Engineer: The target is an acetyltransferase from Cyanobacteriota: MSISSGWKSPEISQAAFVAANAVIIGSVSIAARASIWYGSVVRGDIERIEIGECTNIQDGAILHSDPGMPTILEDHVTVGHRAVIHSAYVERGSLIGIGAIVLNGVRVGTGSIIGAGAVVTKNIPPGSLVVGLPGKVIRQLTSTEITELIEHAEKYYQLALFHATNG

The starting nanobody, numbered sequentially along its chain, is: QWQLVESGGGLVQAGGSLRLSCTASGFTVSSFSNGWYRQTAGNEREWVAWIDRKGDTTYADSVKGRFTISRDNAKNTVYLQMNSLKPEDTAVYYCAALLLPLDQGGIDAYWGQGTPVTVSS

The two are predicted to dock like this:
């Protein structure tokens, strides 16, 4: 495996908050109102990582990409504490629970919840509630529950603004 | 102790109707999202119908248009009205209550003991 020298500088100027101890390396783009929390690792050294608007990468979460398989998070995505997303596509409004793992090639459909500790190895249809190892859809979310996911991401943006000014 | 108790199951002919009830004790049913699952022998439980804390509903494709979930907060009870029943609706029906704390991505779930429904052809 060839790793190019002189990594591209991350594009982080639009972020609402980037914790001082977060590690962001290489080909990483972070859109407006997004936040990168304490101790998280966003390592775009092999393949790019894209983080959408109002998306939050919570404490200790890890994002990484294999060659040819970028990690892409759309807008209003929540990545819970210590979650791991590796070469996956997470659509708008989805929430990746505390300690959950999303593996190579997975697409998580819009407005889904990946439950805490779940290990997702297959694509997830929109509006799904997923639990377990391997992750299994246990029901559809209601329209109200999906709306609450968007609101949760916006709440995290407000919290990020507080940390950016007081931290 | 927190419990969910199902009732209203039984034997019914195809095309008929049943109304299942799920009464909560030890907690307020409206503080949770609630729903119904069903299980046939040798198979995993499958989701049937769901009602969230704000009263919004969703249904599995196999029952959409035939089943209706509702909640009566004064009676601390969730209902499943099952119309136009088919033999493939034969199963043990389980009531569930679920809390989705988004800041954890966790799931706190409570289950009833089940009520059998048999739909004869």
């Amino acid at each position: 495996m060839s790793i190019s020298s002189g990594w591209k500088s991350p594009e982080i100027s639009q972020a609402a908050f980037v914790a001082a101890n977060a590690v962001i390396i290489g080909s990483v783009s972070i859109a407006a109102r997004a936040s990168i929390w304490y101790g998280s690792v966003v390592r775009g050294d092999i393949e790019r990582i894209e983080i959408g608007e109002c998306t939050n990468i919570q404490d200790g979460a890890i994002l990484h990409s294999d060659p040819g398989m970028p990690t892409i998070l759309e807008d209003h995505v929540t990545v819970g504490h210590r979650a791991v997303i590796h070469s996956a596509y997470v659509e708008r409004g989805s929430l990746i629970g505390i300690g959950a793992i999303v593996l190579n090639g997975v697409r998580v459909g819009t407005g889904s919840i990946i439950g805490a500790g779940a290990v997702v190895t297959k694509n997830i249809p929109p509006g799904s509630l997923v639990v377990g190892l391997p992750g299994k859809v246990i029901r559809q979310l209601t329209s109200t529950e999906i709306t609450e996911l968007i609101e949760h991401a916006e709440k995290y943006y407000q919290l990020a603004l507080f940390h950016a000014t007081n931290g | 102790q927190w419990q969910l108790v199902e009732s209203g199951g039984g034997l019914v002919q195809a095309g008929g109707s049943l109304r299942l009830s799920c009464t909560a004790s030890g907690f307020t049913v409206s503080s949770f999202s609630n729903g119904w699952y069903r299980q046939t022998a040798g198979n995993e439980r499958e989701w049937v119908a769901w009602i969230d804390r704000k009263g919004d509903t969703t249904y599995a494709d196999s029952v959409k248009g035939r089943f209706t979930i509702s909640r009566d907060n004064a009676k601390n009870t969730v209902y499943l009205q099952m119309n136009s029943l088919k033999p493939e609706d034969t199963a043990v029906y389980y009531c569930a209550a679920l809390l989705l704390p988004l800041d954890q991505g966790g799931i706190d779930a409570y289950w009833g003991q089940g009520t059998p429904v048999t739909v004869s052809s």

Analyst: Every structure and outcome here is computed rather than measured.

Engineer: Binder aspartate 52 to leucine: good idea or bad idea for binding?

Analyst: Bad idea; predicted binding drops sharply. Asp52 hydrogen-bonds to target Thr142, though it lies near the like-charged Glu145. The leucine variant cannot be placed reliably on the target, which suggests that the polar contact matters more than relieving the repulsion.

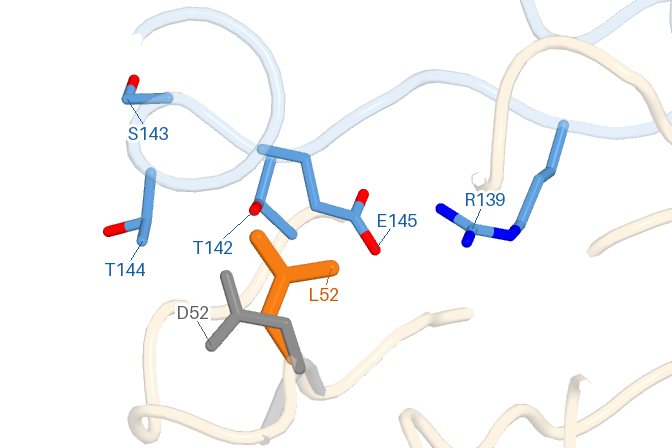
Aspartate 52 (gray) to leucine (orange), overlaid on the parent pose, with target residues including Thr142 and Glu145 in blue. In every panel, a dashed line is a polar contact in that particular model; the text follows the consensus of the predictions, so the two can differ.

Engineer: Is the tryptophan 50 to aspartate variant a stronger or weaker binder than the parent sequence?

Analyst: Much weaker, by prediction. Trp50 rests against target Arg139. Aspartate offers an opposite charge, yet no dependable complex emerges, so that arginine may prefer a broad aromatic face.

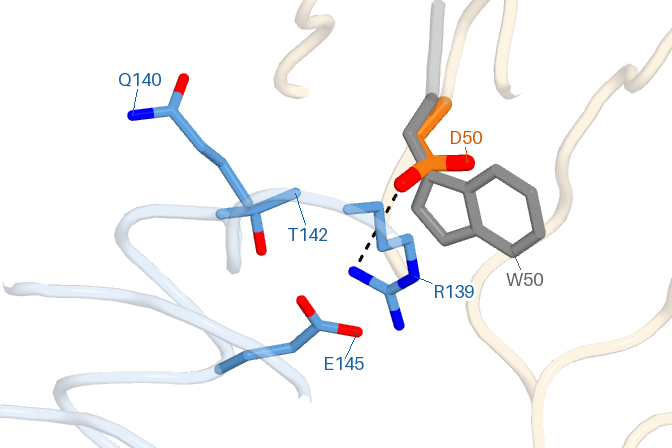
Tryptophan 50 to aspartate, beside target Arg139 and Gln140.

Engineer: If aspartate 52 to serine and leucine 98 to valine were the only differences, would binding remain the same?

Analyst: No, it is predicted to fall steeply, leaving the pose uncertain. Binder Leu98 only grazes target Leu129 and Arg139, so disturbing Asp52's bond to target Thr142 is the likelier cause, though neither mutation is isolated.

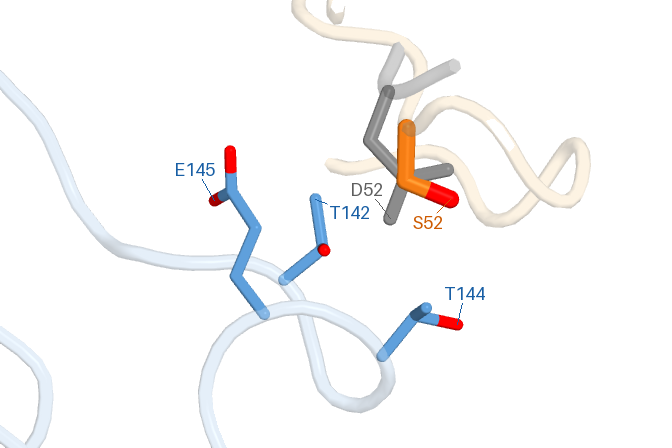
Aspartate 52 to serine, near target Thr142, Thr144 and Glu145.

Engineer: Tryptophan 50 to phenylalanine with aspartate 103 to leucine: good idea or bad?

Analyst: Bad; modelled binding is far weaker, with no trustworthy placement. Phenylalanine offers target Arg139 a smaller ring, while Asp103 only brushes target His81, Ile98 and His152. An aromatic ring alone may not suffice at 50, but either mutation could be responsible.

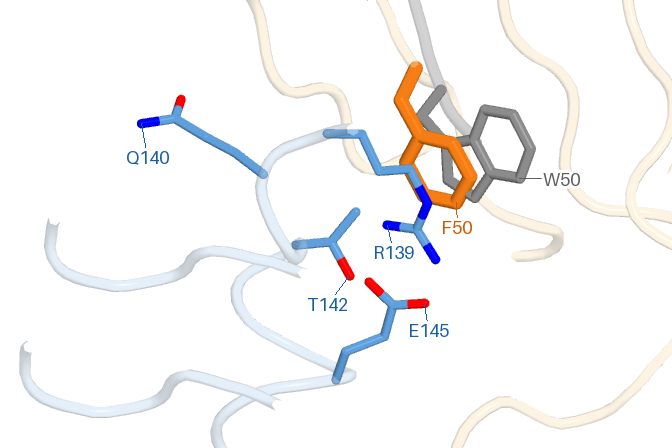
Tryptophan 50 to phenylalanine, beside target Arg139 and Gln140.

Engineer: Is the glycine 106 to serine variant stronger or weaker?

Analyst: Stronger in the prediction, and it becomes the parent sequence. Both residues merely skim target Ala116, so the contacts don't explain the gain. Serine might restrain the CDR3 loop, being less flexible than glycine.

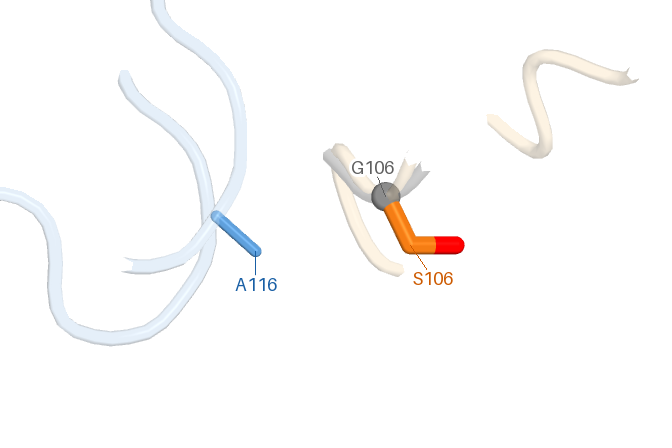
Glycine 106 to serine, next to target Ala116.

Engineer: With tryptophan 50 to glutamine, threonine 58 to tyrosine and leucine 100 to tyrosine, would binding stay the same?

Analyst: No, a large decrease is predicted, and the binder's position becomes unclear. In the parent sequence, Trp50 meets target Arg139, Thr58 hydrogen-bonds to target Gln140, and Leu100 lies against target Leu129. Losing the tryptophan ring or accommodating two bulky tyrosines could each hurt.

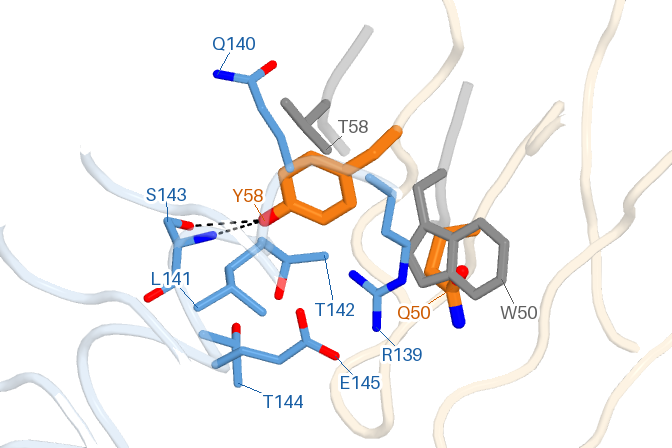
Threonine 58 to tyrosine and tryptophan 50 to glutamine, along target Arg139 through Glu145.

Engineer: Are leucine 98 to asparagine, leucine 102 to asparagine and serine 106 to methionine a good idea?

Analyst: No; predicted binding drops. Leu102 nestles among target Leu95, Glu148, Leu149 and His152, whereas neither asparagine holds a lasting contact. Met106 still only skims target Ala116. Binder Leu100 also loses target Leu129, although Leu99 gains a backbone hydrogen bond to target Arg139 and Pro101 meets target Ile113. Lost hydrophobic packing plausibly outweighs those gains.

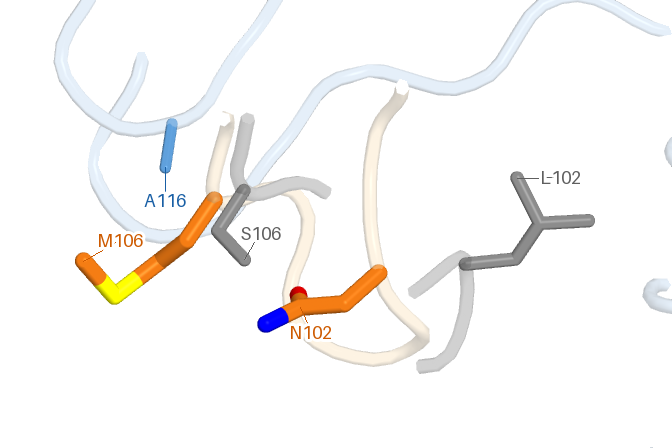
Leucine 102 to asparagine and serine 106 to methionine, with target Ala116 and the parent overlaid on the new pose.

Engineer: Do aspartate 56 to arginine, leucine 102 to phenylalanine and glycine 105 to alanine make a stronger or weaker binder?

Analyst: Far weaker, as computed, without a credible pose. Asp56 hydrogen-bonds to target Ser143 and Thr144, Leu102 sits against target Leu95 and Leu149, and Gly105 bonds backbone to backbone with target Ala116. Each replacement is larger and might crowd its site.

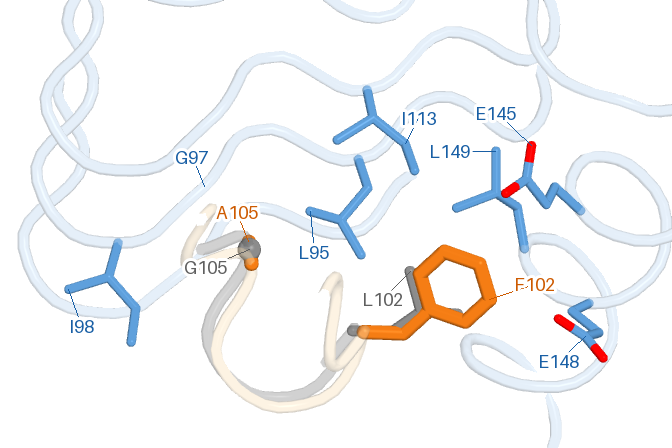
Leucine 102 to phenylalanine and glycine 105 to alanine, among target Leu95, Ile98 and Leu149.

Engineer: If threonine 57 to glutamine and leucine 100 to isoleucine were the only differences, would binding hold?

Analyst: Yes, predicted binding is about the same, and the parent sequence stays. Either residue at 57 hardly reaches target Thr142, and isoleucine preserves the hydrophobic contact with target Leu129. Binder Thr58 loses its packing against target Gln140, without evident net cost.

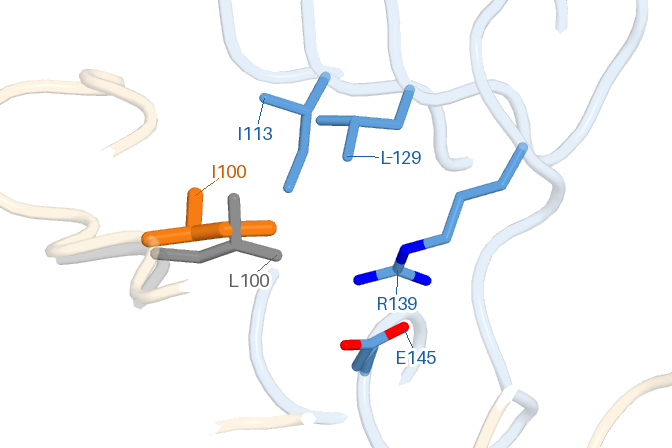
Leucine 100 to isoleucine, near target Ile113 and Leu129.

Engineer: Aspartate 52 to threonine plus glycine 105 to tyrosine: good idea or bad?

Analyst: Bad; expected binding plunges, and no reliable complex results. Threonine removes the carboxylate facing target Thr142, while tyrosine adds bulk where the binder's backbone meets target Ala116. Either could explain it.

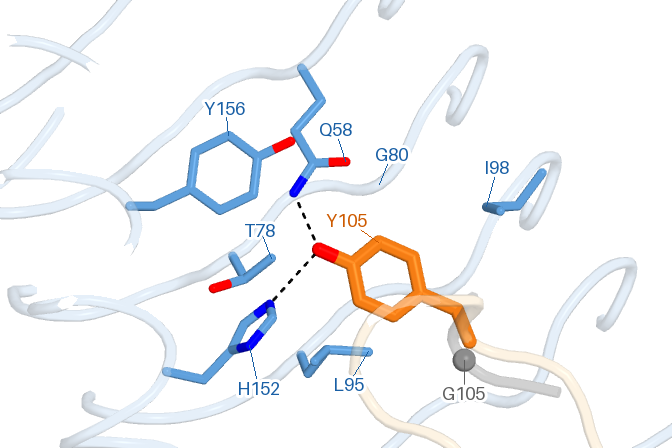
Glycine 105 to tyrosine, with target Leu95, Ile98 and His152.

Engineer: Is a variant with serine 33 to threonine, threonine 58 to valine and glutamine 104 to threonine stronger or weaker?

Analyst: Stronger, as modelled, and all three carry forward. Thr33 hydrogen-bonds to target Glu145, which serine only brushed. Val58 gives up the hydrogen bond to target Gln140 but still lies against it and Thr142. Thr104 retains the backbone bond and packing with target Ile98, and binder Trp47 gains contact with target Ile138. This variant alone cannot apportion the credit.

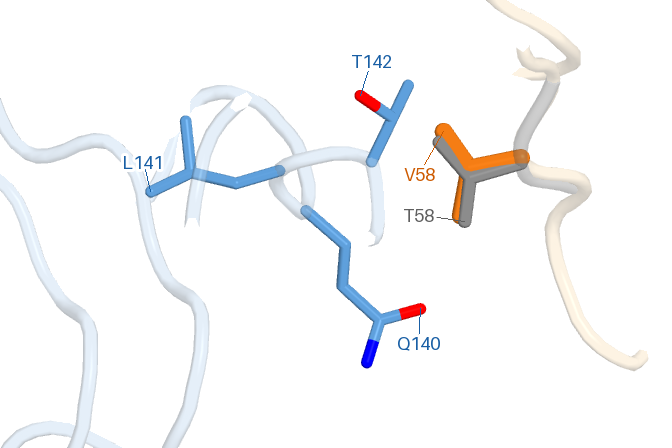
Threonine 58 to valine, beside target Gln140, Leu141 and Thr142.

Engineer: If valine 58 to threonine were the only difference from that parent sequence, would binding remain the same?

Analyst: No, it is predicted to decrease, so valine stays. Both residues contact target Gln140 and Thr142, but threonine's earlier hydrogen bond does not return, although binder Thr33 gains one to target Arg139. The site seems to favor a methyl over a hydroxyl, perhaps because it sheds water more easily.

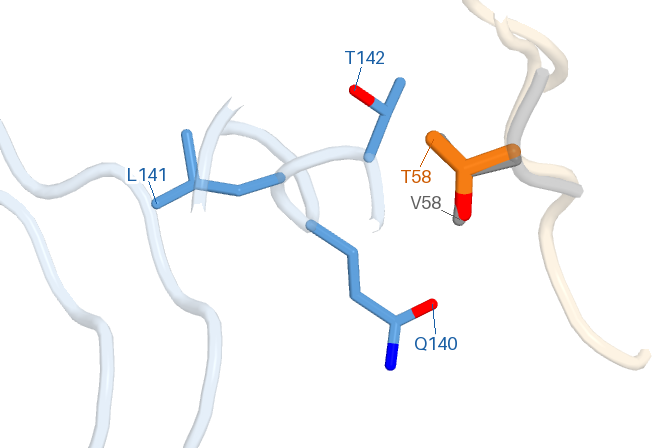
Valine 58 to threonine, beside target Gln140, Leu141 and Thr142.

Engineer: Aspartate 52 to lysine with aspartate 56 to serine: good idea or bad?

Analyst: Bad; computed binding falls a long way, and the pose is unresolved. Both aspartates hydrogen-bond around the start of a target helix, at Thr142 and Thr144. Negative charge generally suits that end of a helix, which may explain why a lysine near target Glu145 fails to compensate.

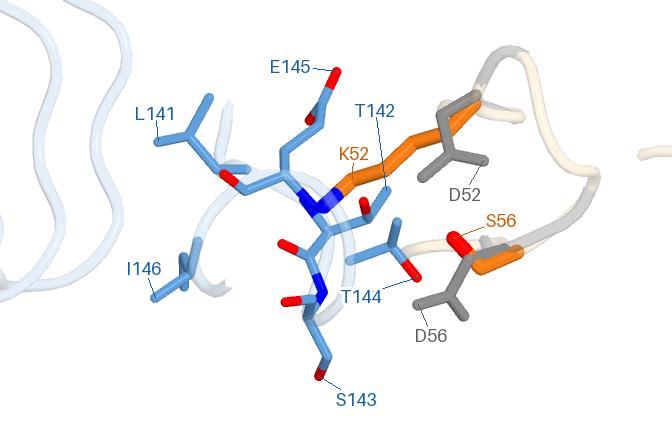
Aspartate 52 to lysine and aspartate 56 to serine, overlaid on the parent pose by target Thr142, Thr144 and Glu145.

Engineer: Do threonine 33 to serine and leucine 98 to glutamine give a stronger or weaker binder?

Analyst: Stronger, by prediction, and both join the parent sequence. Ser33 gives up the hydrogen bond to target Glu145, while Gln98 forms one with target Arg139, which leucine only grazed. Glutamine's reach may matter, since the shorter asparagine found no steady partner earlier, but its effect is not isolated.

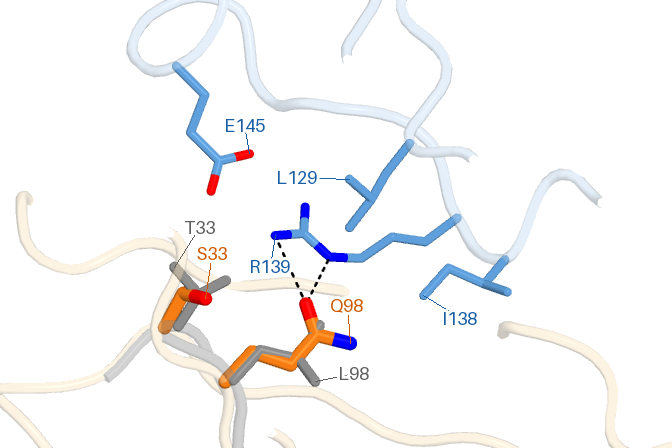
Leucine 98 to glutamine and threonine 33 to serine, near target Arg139 and Glu145.

Engineer: With tryptophan 50 to arginine, arginine 53 to threonine and leucine 102 to isoleucine, would binding be unchanged?

Analyst: No, modelled binding decreases greatly, with no convincing placement. Binder Arg53 has no stable contact to lose. Arg50 could repel target Arg139, and isoleucine's branching might fit poorly between target Leu95 and Leu149.

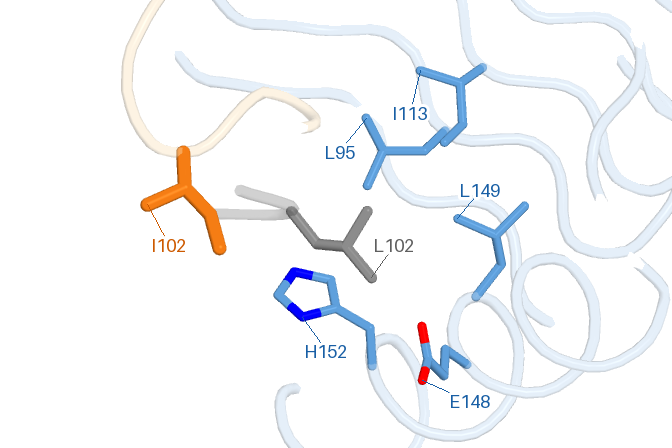
Leucine 102 to isoleucine, overlaid on the parent pose among target Leu95, Leu149 and His152.

Engineer: Which design is best overall?

Analyst: The one combining glycine 106 to serine, threonine 58 to valine, glutamine 104 to threonine and leucine 98 to glutamine. It has a confidently modelled interface and is predicted to bind far better than the start: QWQLVESGGGLVQAGGSLRLSCTASGFTVSSFSNGWYRQTAGNEREWVAWIDRKGDTVYADSVKGRFTISRDNAKNTVYLQMNSLKPEDTAVYYCAAQLLPLDTGSIDAYWGQGTPVTVSS

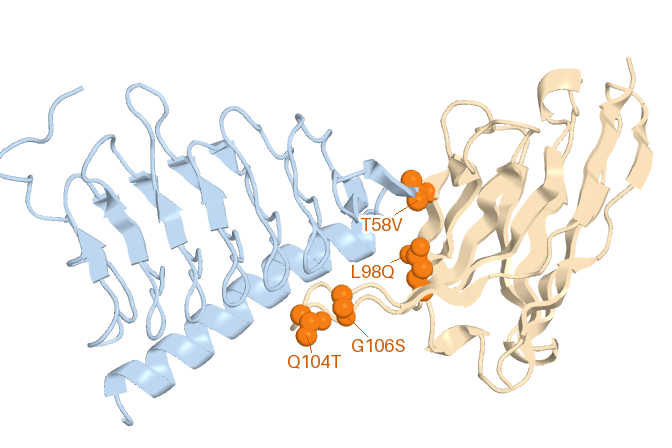
The final complex, with the target pale blue, the binder pale orange and side chains differing from the start as orange spheres.

Engineer: What does this target want from a binder?

Analyst: In CDR2, the predictions favor Trp50 against target Arg139, aspartates at 52 and 56 bonding to target Thr142 through Thr144, and a small nonpolar valine at 58. In CDR3, they favor aliphatic side chains: leucine or isoleucine at 100 by target Leu129, and Leu102 by target Leu95 and Leu149. The best design also has Gln98 reaching target Arg139, serine at 106, and backbone bonds from 104 and 105 to target Ile98 and Ala116.

Binder Tyr37, Trp47 and Ile107 add contacts, and Glu44 and Lys54 form salt bridges with target Lys136 and Glu148, though no variant tests these.

The predictions argue most directly against replacing Trp50 or Asp52. Changing Asp56 or Leu102, or enlarging Gly105, also looks unfavorable, but that evidence comes only from combined mutations.